Side-chain changes in a minibinder against a Chitinophaga DUF1990 protein

The target was a DUF1990 family protein from Chitinophaga, possibly a single domain of it, with this sequence: MNPASPAPEIVPPQLDGVKTNTSYTVRTEHQKAARELYQTARTRLLDVNHWKDISGRQSAVFTLTDSDGHFARRLAREGDLIRISIPGPAAADGQEYDWVQVERIFEASGSHHKTAYIGMRVRPVKAPDKIPEEVSHFFTDDATSSFVVEKRGKLVRASVYGRNEQPNTTVTRLGAVARNLLVWLGALLGFSKMQWKSLVRGILRD

Its site consisted mainly of strands rich in serine, threonine and basic residues, with further positive charge from helical residues.

The starting design was a 68-residue minibinder: MKVLEDMTPEELIAYAHELKAKGYDIKGEWEGMPDLSDDDALRDYMKDPDIKEFFIEMLKDAIDDREQ

Co-folded model of the target and the binder:
Amino acid sequence: MNPASPAPEIVPPQLDGVKTNTSYTVRTEHQKAARELYQTARTRLLDVNHWKDISGRQSAVFTLTDSDGHFARRLAREGDLIRISIPGPAAADGQEYDWVQVERIFEASGSHHKTAYIGMRVRPVKAPDKIPEEVSHFFTDDATSSFVVEKRGKLVRASVYGRNEQPNTTVTRLGAVARNLLVWLGALLGFSKMQWKSLVRGILRD
Amino acid sequence: MKVLEDMTPEELIAYAHELKAKGYDIKGEWEGMPDLSDDDALRDYMKDPDIKEFFIEMLKDAIDDREQ
Repeated sequence: MNPASPAPEIVPPQLDGVKTNTSYTVRTEHQKAARELYQTARTRLLDVNHWKDISGRQSAVFTLTDSDGHFARRLAREGDLIRISIPGPAAADGQEYDWVQVERIFEASGSHHKTAYIGMRVRPVKAPDKIPEEVSHFFTDDATSSFVVEKRGKLVRASVYGRNEQPNTTVTRLGAVARNLLVWLGALLGFSKMQWKSLVRGILRD
Repeated sequence: MKVLEDMTPEELIAYAHELKAKGYDIKGEWEGMPDLSDDDALRDYMKDPDIKEFFIEMLKDAIDDREQ
């Protein structure tokens, strides 16, 4: 039996497909330092436009837009979209992007709990203009990624929780472009894990 | 069945070594805490209940990752 989800206000239950957890933790010397690191990490989590900067050279490019797809030069809010551009050959044929929607941001802090945390959950969506696009997504419509920064005493942890992830290998909506699915699956899963590890380390790097 | 939350730090460290011997990927991906091979330091650090809770969560994640 799977126990309660981490951060249950933001991370949805795992029902089908693949579950992933990617995290990094820093122990500070003092609780004041943890509070300061938490505030920095909280801002970095919401500052989607700079995720590549904190993740490094091999990171995808993340661009924040409002719900209509217009570039937003600000921190993320619920309803915003994130356009994702993956480097290298995965994006070779046409300048295709993956899009996700920020469907929830949840933030809690309290003296009754040992933790303060902020979470942001995203879900794949169609590109905001009309249509149509390639159906090569990293995730199905049910998949989510939830980004969490949590403080407990002297500990600060940044995590990405993937839930209900399925490679886009069995579902087509627009007559999917045929690909070498075996190679794609390996690259897709491996890239996603490395991408998120780089992000969570960058969120907490000082 | 043993609940990880009821284990002592010493029991948790022994369990981590057992899982590692069985091929579970127990990664100490953190900063400011001792290496997973340093049992004495880990035991001292886990006197802090927040660190003990983190260690338990790390073990649960490793189990979940392998068994899915």

The binder met the site chiefly through a loop spanning residues 29 to 33 and through its third helix. Each mutant carried changes to the binder and was compared with the running best from which it was made. Every structure and binding outcome described here was predicted by computation, not measured.

1. Glu57Phe ranked far worse than the starting design. In the third helix, the glutamate had formed salt bridges with target Arg152 and Arg157, which a phenyl ring cannot make. Their loss may have mattered in this background, but the mutant could not be placed reliably on the target.

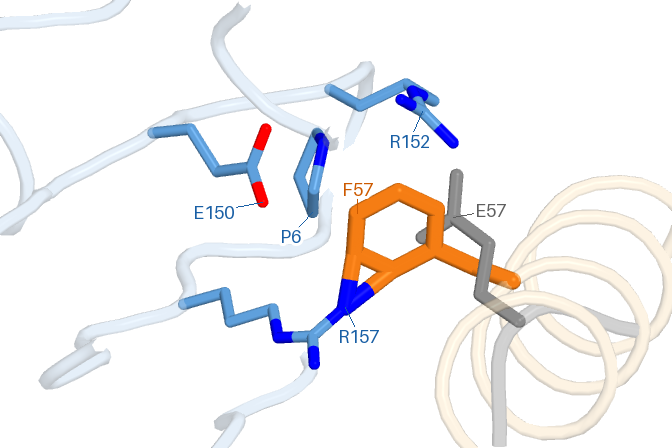
Glu57Phe is shown with the old side chain in gray, the new one in orange and target residues, including Arg152 and Arg157, in blue. Each close-up shows one of several predicted models, with close polar atoms joined by dashes; a bond that most other predictions lack is treated as absent in the text.

2. Glu53Asp greatly reduced predicted binding. Glu53, also in the third helix, had paired with target Arg152. Aspartate keeps the charge but is one methylene shorter, so insufficient reach was a possible cause, though there was no dependable model to confirm it.

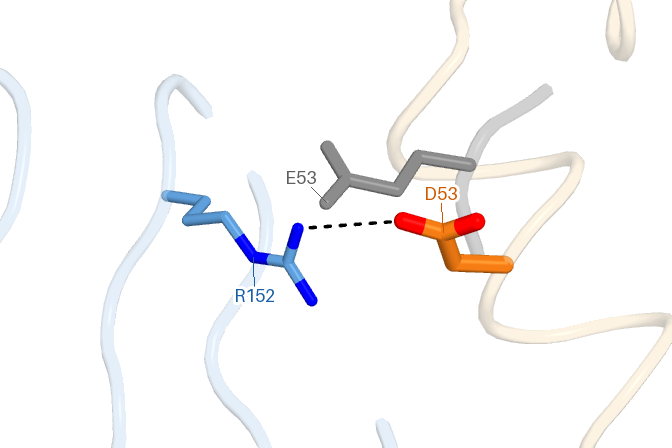
Glu53Asp is shown with target Arg152.

3. With Asp61Glu, the modelled interaction became much weaker. The aspartate, further along the same helix, had hydrogen-bonded to target Asn21. The longer side chain's contacts remained unknown because the binder's position was uncertain.

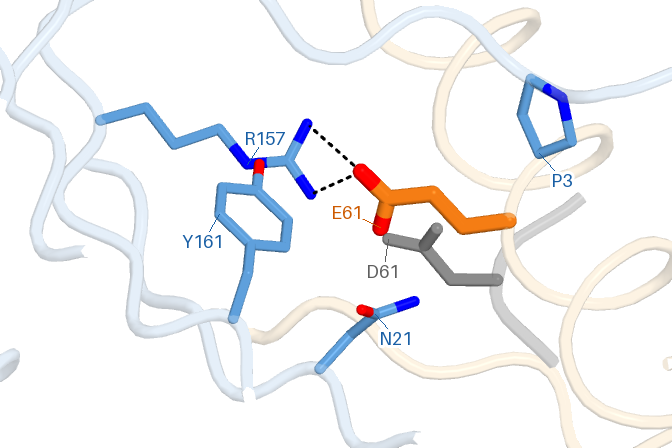
Asp61Glu appears with target Asn21, Arg157 and Tyr161.

4. Glu57Phe/Asp65Asn was predicted to destabilize the complex severely. Asp65, near the end of the third helix, had only grazed target Asn21, while replacing Glu57 again removed its arginine salt bridges. No convincing arrangement emerged, so Asp65Asn evidently could not rescue Glu57Phe.

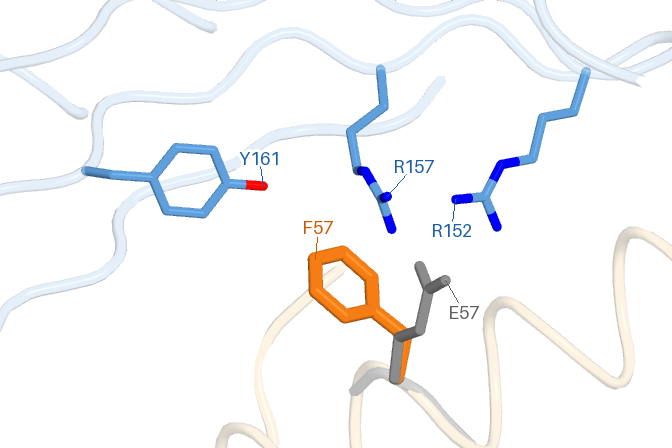
Glu57Phe is overlaid on the earlier design's pose, with target Arg152, Arg157 and Tyr161.

5. Ile26Val/Asp65Asn ranked far better and became the running best. Asn65 lay against target Asn21 and hydrogen-bonded to its backbone, and binder Asp64 gained a hydrogen bond to the same residue. An amide can donate hydrogen bonds where a carboxylate cannot, which may explain the closer fit. Loop position 26 made no lasting target contact before or after, but an indirect contribution from valine could not be excluded.

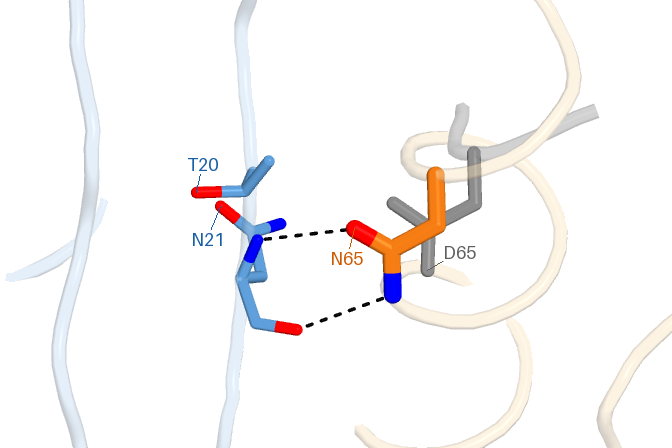
Asp65Asn is shown with target Thr20 and Asn21.

6. Predicted affinity fell sharply with Glu29Phe. This loop glutamate had made a main-chain hydrogen bond with target Thr25 and a salt bridge with target Arg201. A bulky ring may have disturbed the loop's fit along the strand, although the model was too uncertain to show this.

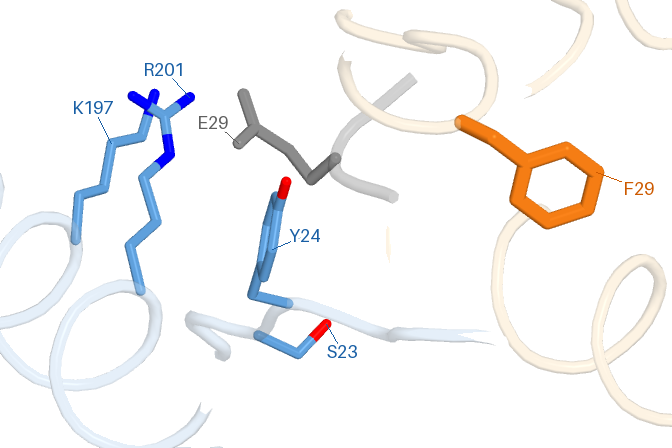
Glu29Phe is overlaid on the earlier pose, with target Tyr24, Lys197 and Arg201.

7. Leu4Pro/Glu29Trp also ranked far worse, with no well-defined binding mode. Leu4, in the binder's opening loop, had scarcely touched target Met1. Another aromatic residue in place of Glu29 was the likelier cause, given the previous mutant, but proline could also have altered the binder's backbone.

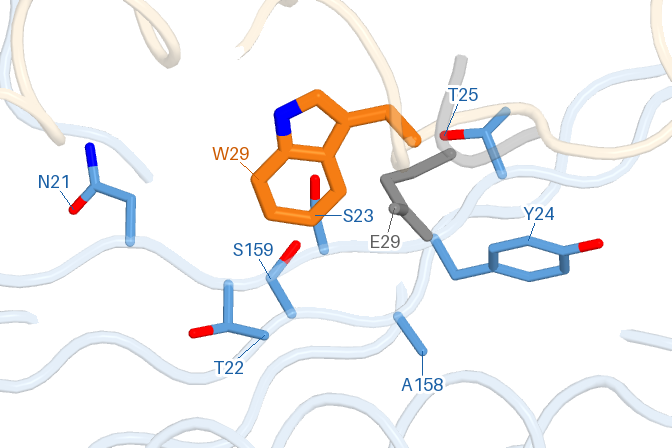
Glu29Trp is superimposed on the earlier pose, with target residues including Ser23, Tyr24 and Thr25.

8. Phe54His/Glu57Phe improved predicted binding, and both changes were carried forward. His54, in the third helix, kept the old ring's packing against target Thr25 and Leu155 and added hydrogen bonds to target Thr25 and Arg157. Phe57 gave up the salt bridge to target Arg157 and rested against that arginine and target Ser23. Binder Glu53 now paired with the arginine, and binder Met33 gained contact with target Thr25. His54 and Glu53 may have taken over the polar role of Glu57, making the previously unfavorable phenylalanine acceptable, though Val26 had also been absent from those earlier mutants.

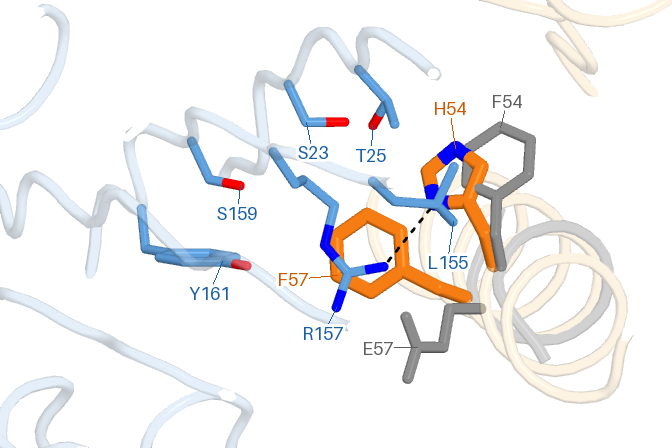
Phe54His/Glu57Phe is shown with target Ser23, Thr25, Leu155 and Arg157.

9. Glu29Thr/Gly32Asp made the modelled interaction much weaker. Glu29 had packed against target Tyr24, bonded to the backbone of target Thr25 and paired with target Lys197 and Arg201, while Gly32 had just brushed target Arg27. Neither replacement held a contact, and binder Glu31 lost its main-chain hydrogen bonds to target Thr25 and Arg27. The loop appeared to have peeled away, perhaps because of threonine's branching or the loss of glycine's flexibility. Separating the like charges of binder Lys27 and target Lys197 did not compensate.

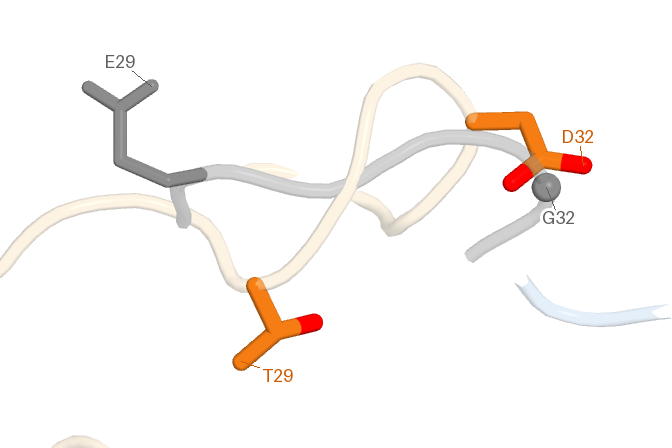
Glu29Thr/Gly32Asp is shown with the old binder laid onto the new pose and no target residue near enough to draw.

10. Glu5Gln/Tyr45Glu ranked far below the running best. Loop position 5 had no persistent target contact in either form. In the second helix, Tyr45 had lain against target Arg27, and Glu45 formed a salt bridge with it instead, while binder Met33 lost its packing against target Thr25 and Leu155. This suggested that the ring supported a packed patch worth more than the new charge pair.

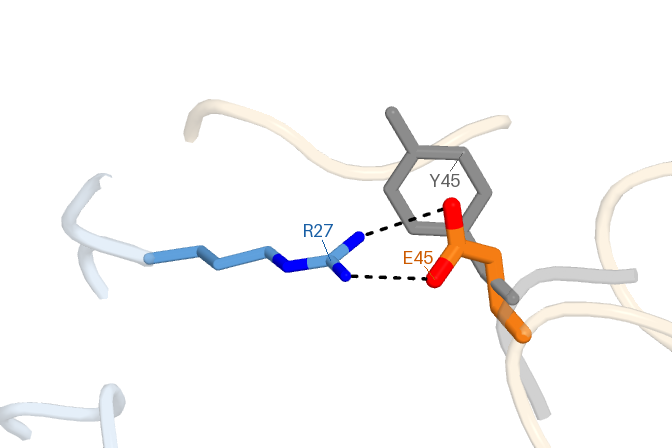
Tyr45Glu appears with target Arg27.

11. Glu31Phe/His54Glu caused a large drop in predicted affinity and left the binder's placement unresolved. Besides its main-chain bonds, Glu31 had hydrogen-bonded to target Tyr24 and packed against it and target Val26. Glutamate at binder position 54 lacked histidine's ring and hydrogen-bond donor. Either change could have been responsible.

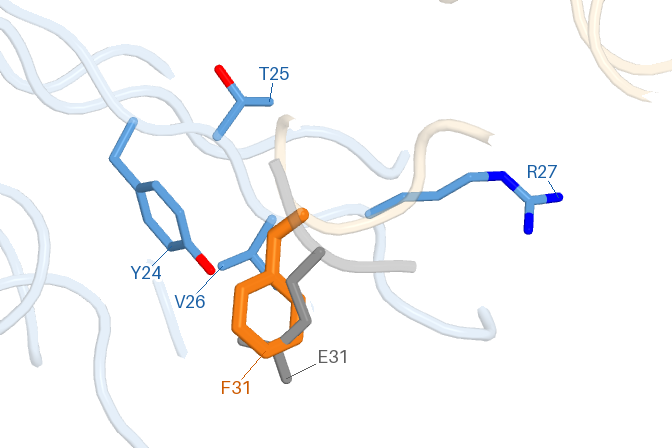
Glu31Phe is overlaid on the earlier pose, with target Tyr24 through Arg27.

12. Glu29Met/Glu31Tyr was predicted to destabilize the complex strongly. Both glutamates had held the loop against the target strand around Thr25 through their backbones. Larger, more hydrophobic side chains may have disfavored this arrangement, but no trustworthy structure was obtained.

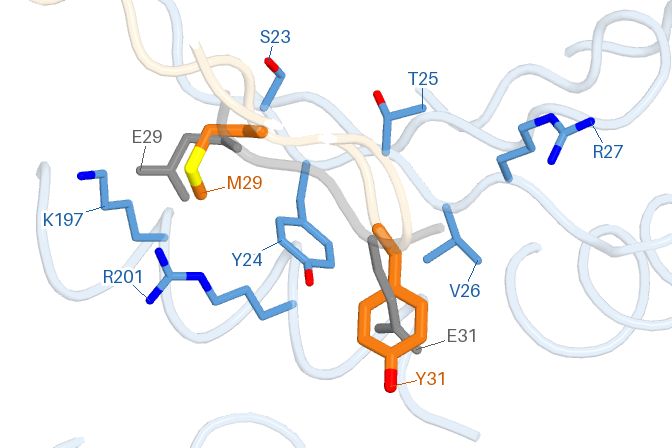
Glu29Met/Glu31Tyr is superimposed on the earlier pose, with target Tyr24, Val26, Lys197 and Arg201.

13. Predicted binding was again greatly reduced with Glu29Tyr/Glu31Phe. Aromatic rings replaced the same strand-pairing glutamates, and the binder found no reliable position. Although target Tyr24 and Val26 offered nonpolar surface, the loop seemed unable to exploit it this way.

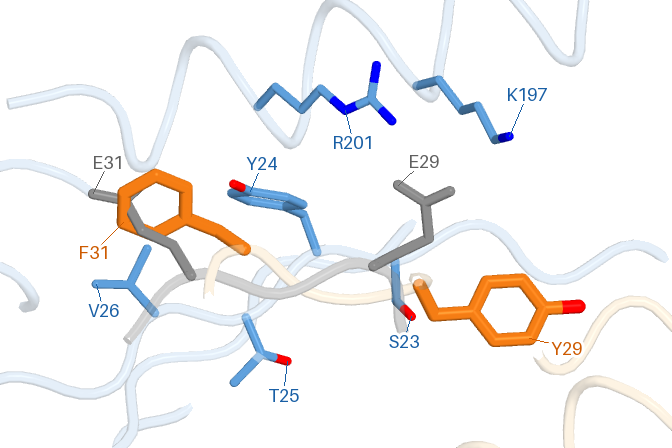
Glu29Tyr/Glu31Phe is laid onto the earlier pose, with target Tyr24, Val26, Lys197 and Arg201.

14. Asp50Thr/Asp64His ranked far worse. At opposite ends of the third helix, Asp50 had rested against target Arg152, and Asp64 had made a salt bridge with target Lys19 and a hydrogen bond with target Asn21. Removing acids beside basic residues was a plausible cause, but the uncertain model could not apportion the loss.

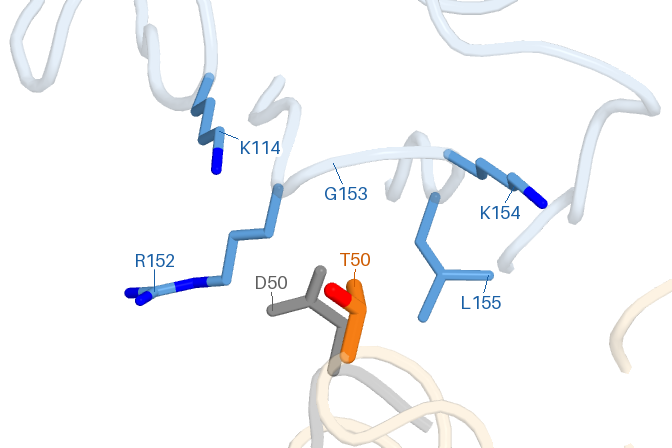
Asp50Thr is shown with target Arg152, Gly153 and Leu155.

15. Glu29Asn/Glu31Lys left predicted binding essentially unchanged, and the running best was retained. Asn29 lost the salt bridges to target Lys197 and Arg201 but still touched target Tyr24, while Lys31 gave up contacts with target Tyr24 and Val26. Both kept their main-chain hydrogen bonds. Backbone pairing therefore seemed to matter more in this loop than negative charge.

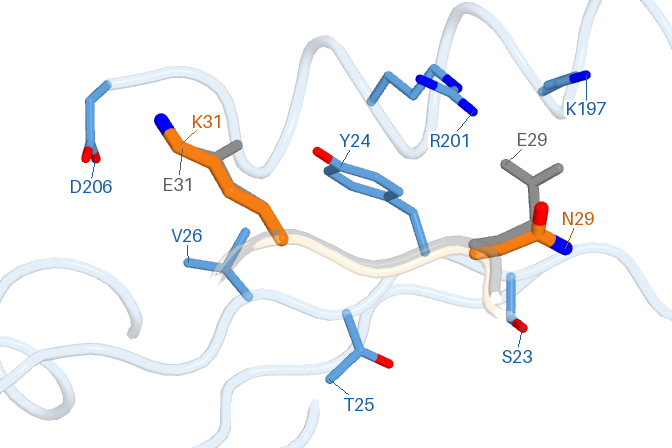
Glu29Asn/Glu31Lys appears with target Tyr24, Thr25, Val26, Lys197 and Arg201.

16. Asp61Glu, made on the current running best, raised predicted affinity and was kept. Glu61 still packed against target Asn21 but moved its hydrogen bond to target Ser23, and binder Asn65 gained a further hydrogen bond to target Asn21. The same change had ranked far worse in the starting design, so the extra reach apparently helped only after the intervening changes.

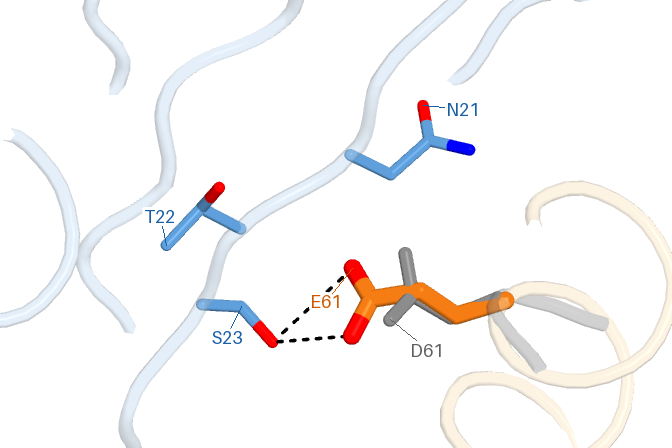
Asp61Glu is shown with target Asn21, Thr22 and Ser23.

The best design overall carried Ile26Val/Phe54His/Glu57Phe/Asp61Glu/Asp65Asn. It ranked far better than the start and had a confidently predicted interface.

Its sequence was: MKVLEDMTPEELIAYAHELKAKGYDVKGEWEGMPDLSDDDALRDYMKDPDIKEHFIFMLKEAIDNREQ

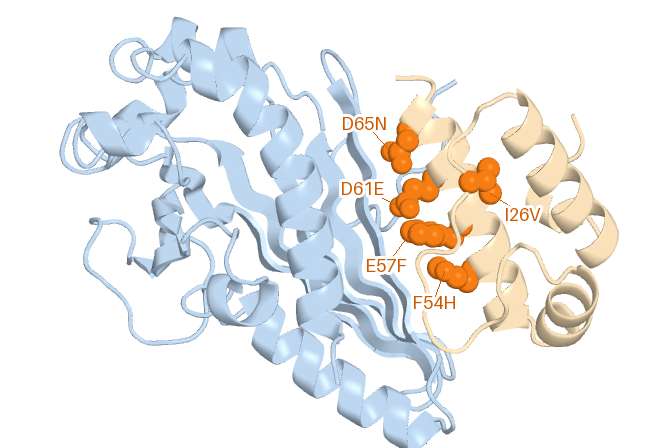
The final complex is shown with the target in pale blue, the binder in pale orange and the side chains that differ from the start as orange spheres.

Against this target, the predictions favored a binder loop whose backbone at positions 29 and 31 paired with target Thr25 and Arg27. Glutamates suited these positions, and asparagine with lysine served about equally well. Nearby, binder Trp30, Met33, Tyr45 and Ile51 supplied aromatic and aliphatic packing over target Thr25, Arg27 and Leu155.

Along the third helix, the predictions favored acids at binder positions 50, 53 and 64, facing target Arg152, Arg157 and Lys19. They also favored a hydrogen-bonding ring at 54 together with phenylalanine at 57, and glutamate at 61 with an amide at 65 to engage target Ser23 and Asn21.

The predictions disfavored mutants with bulky hydrophobic residues at 29 or 31, the Thr29/Asp32 pair, a shorter acid at 53, an acid in place of Tyr45, or the loss of both Asp50 and Asp64. Phe57 and Glu61 were favored only alongside the other retained changes, and each greatly reduced predicted binding when introduced alone into the starting design.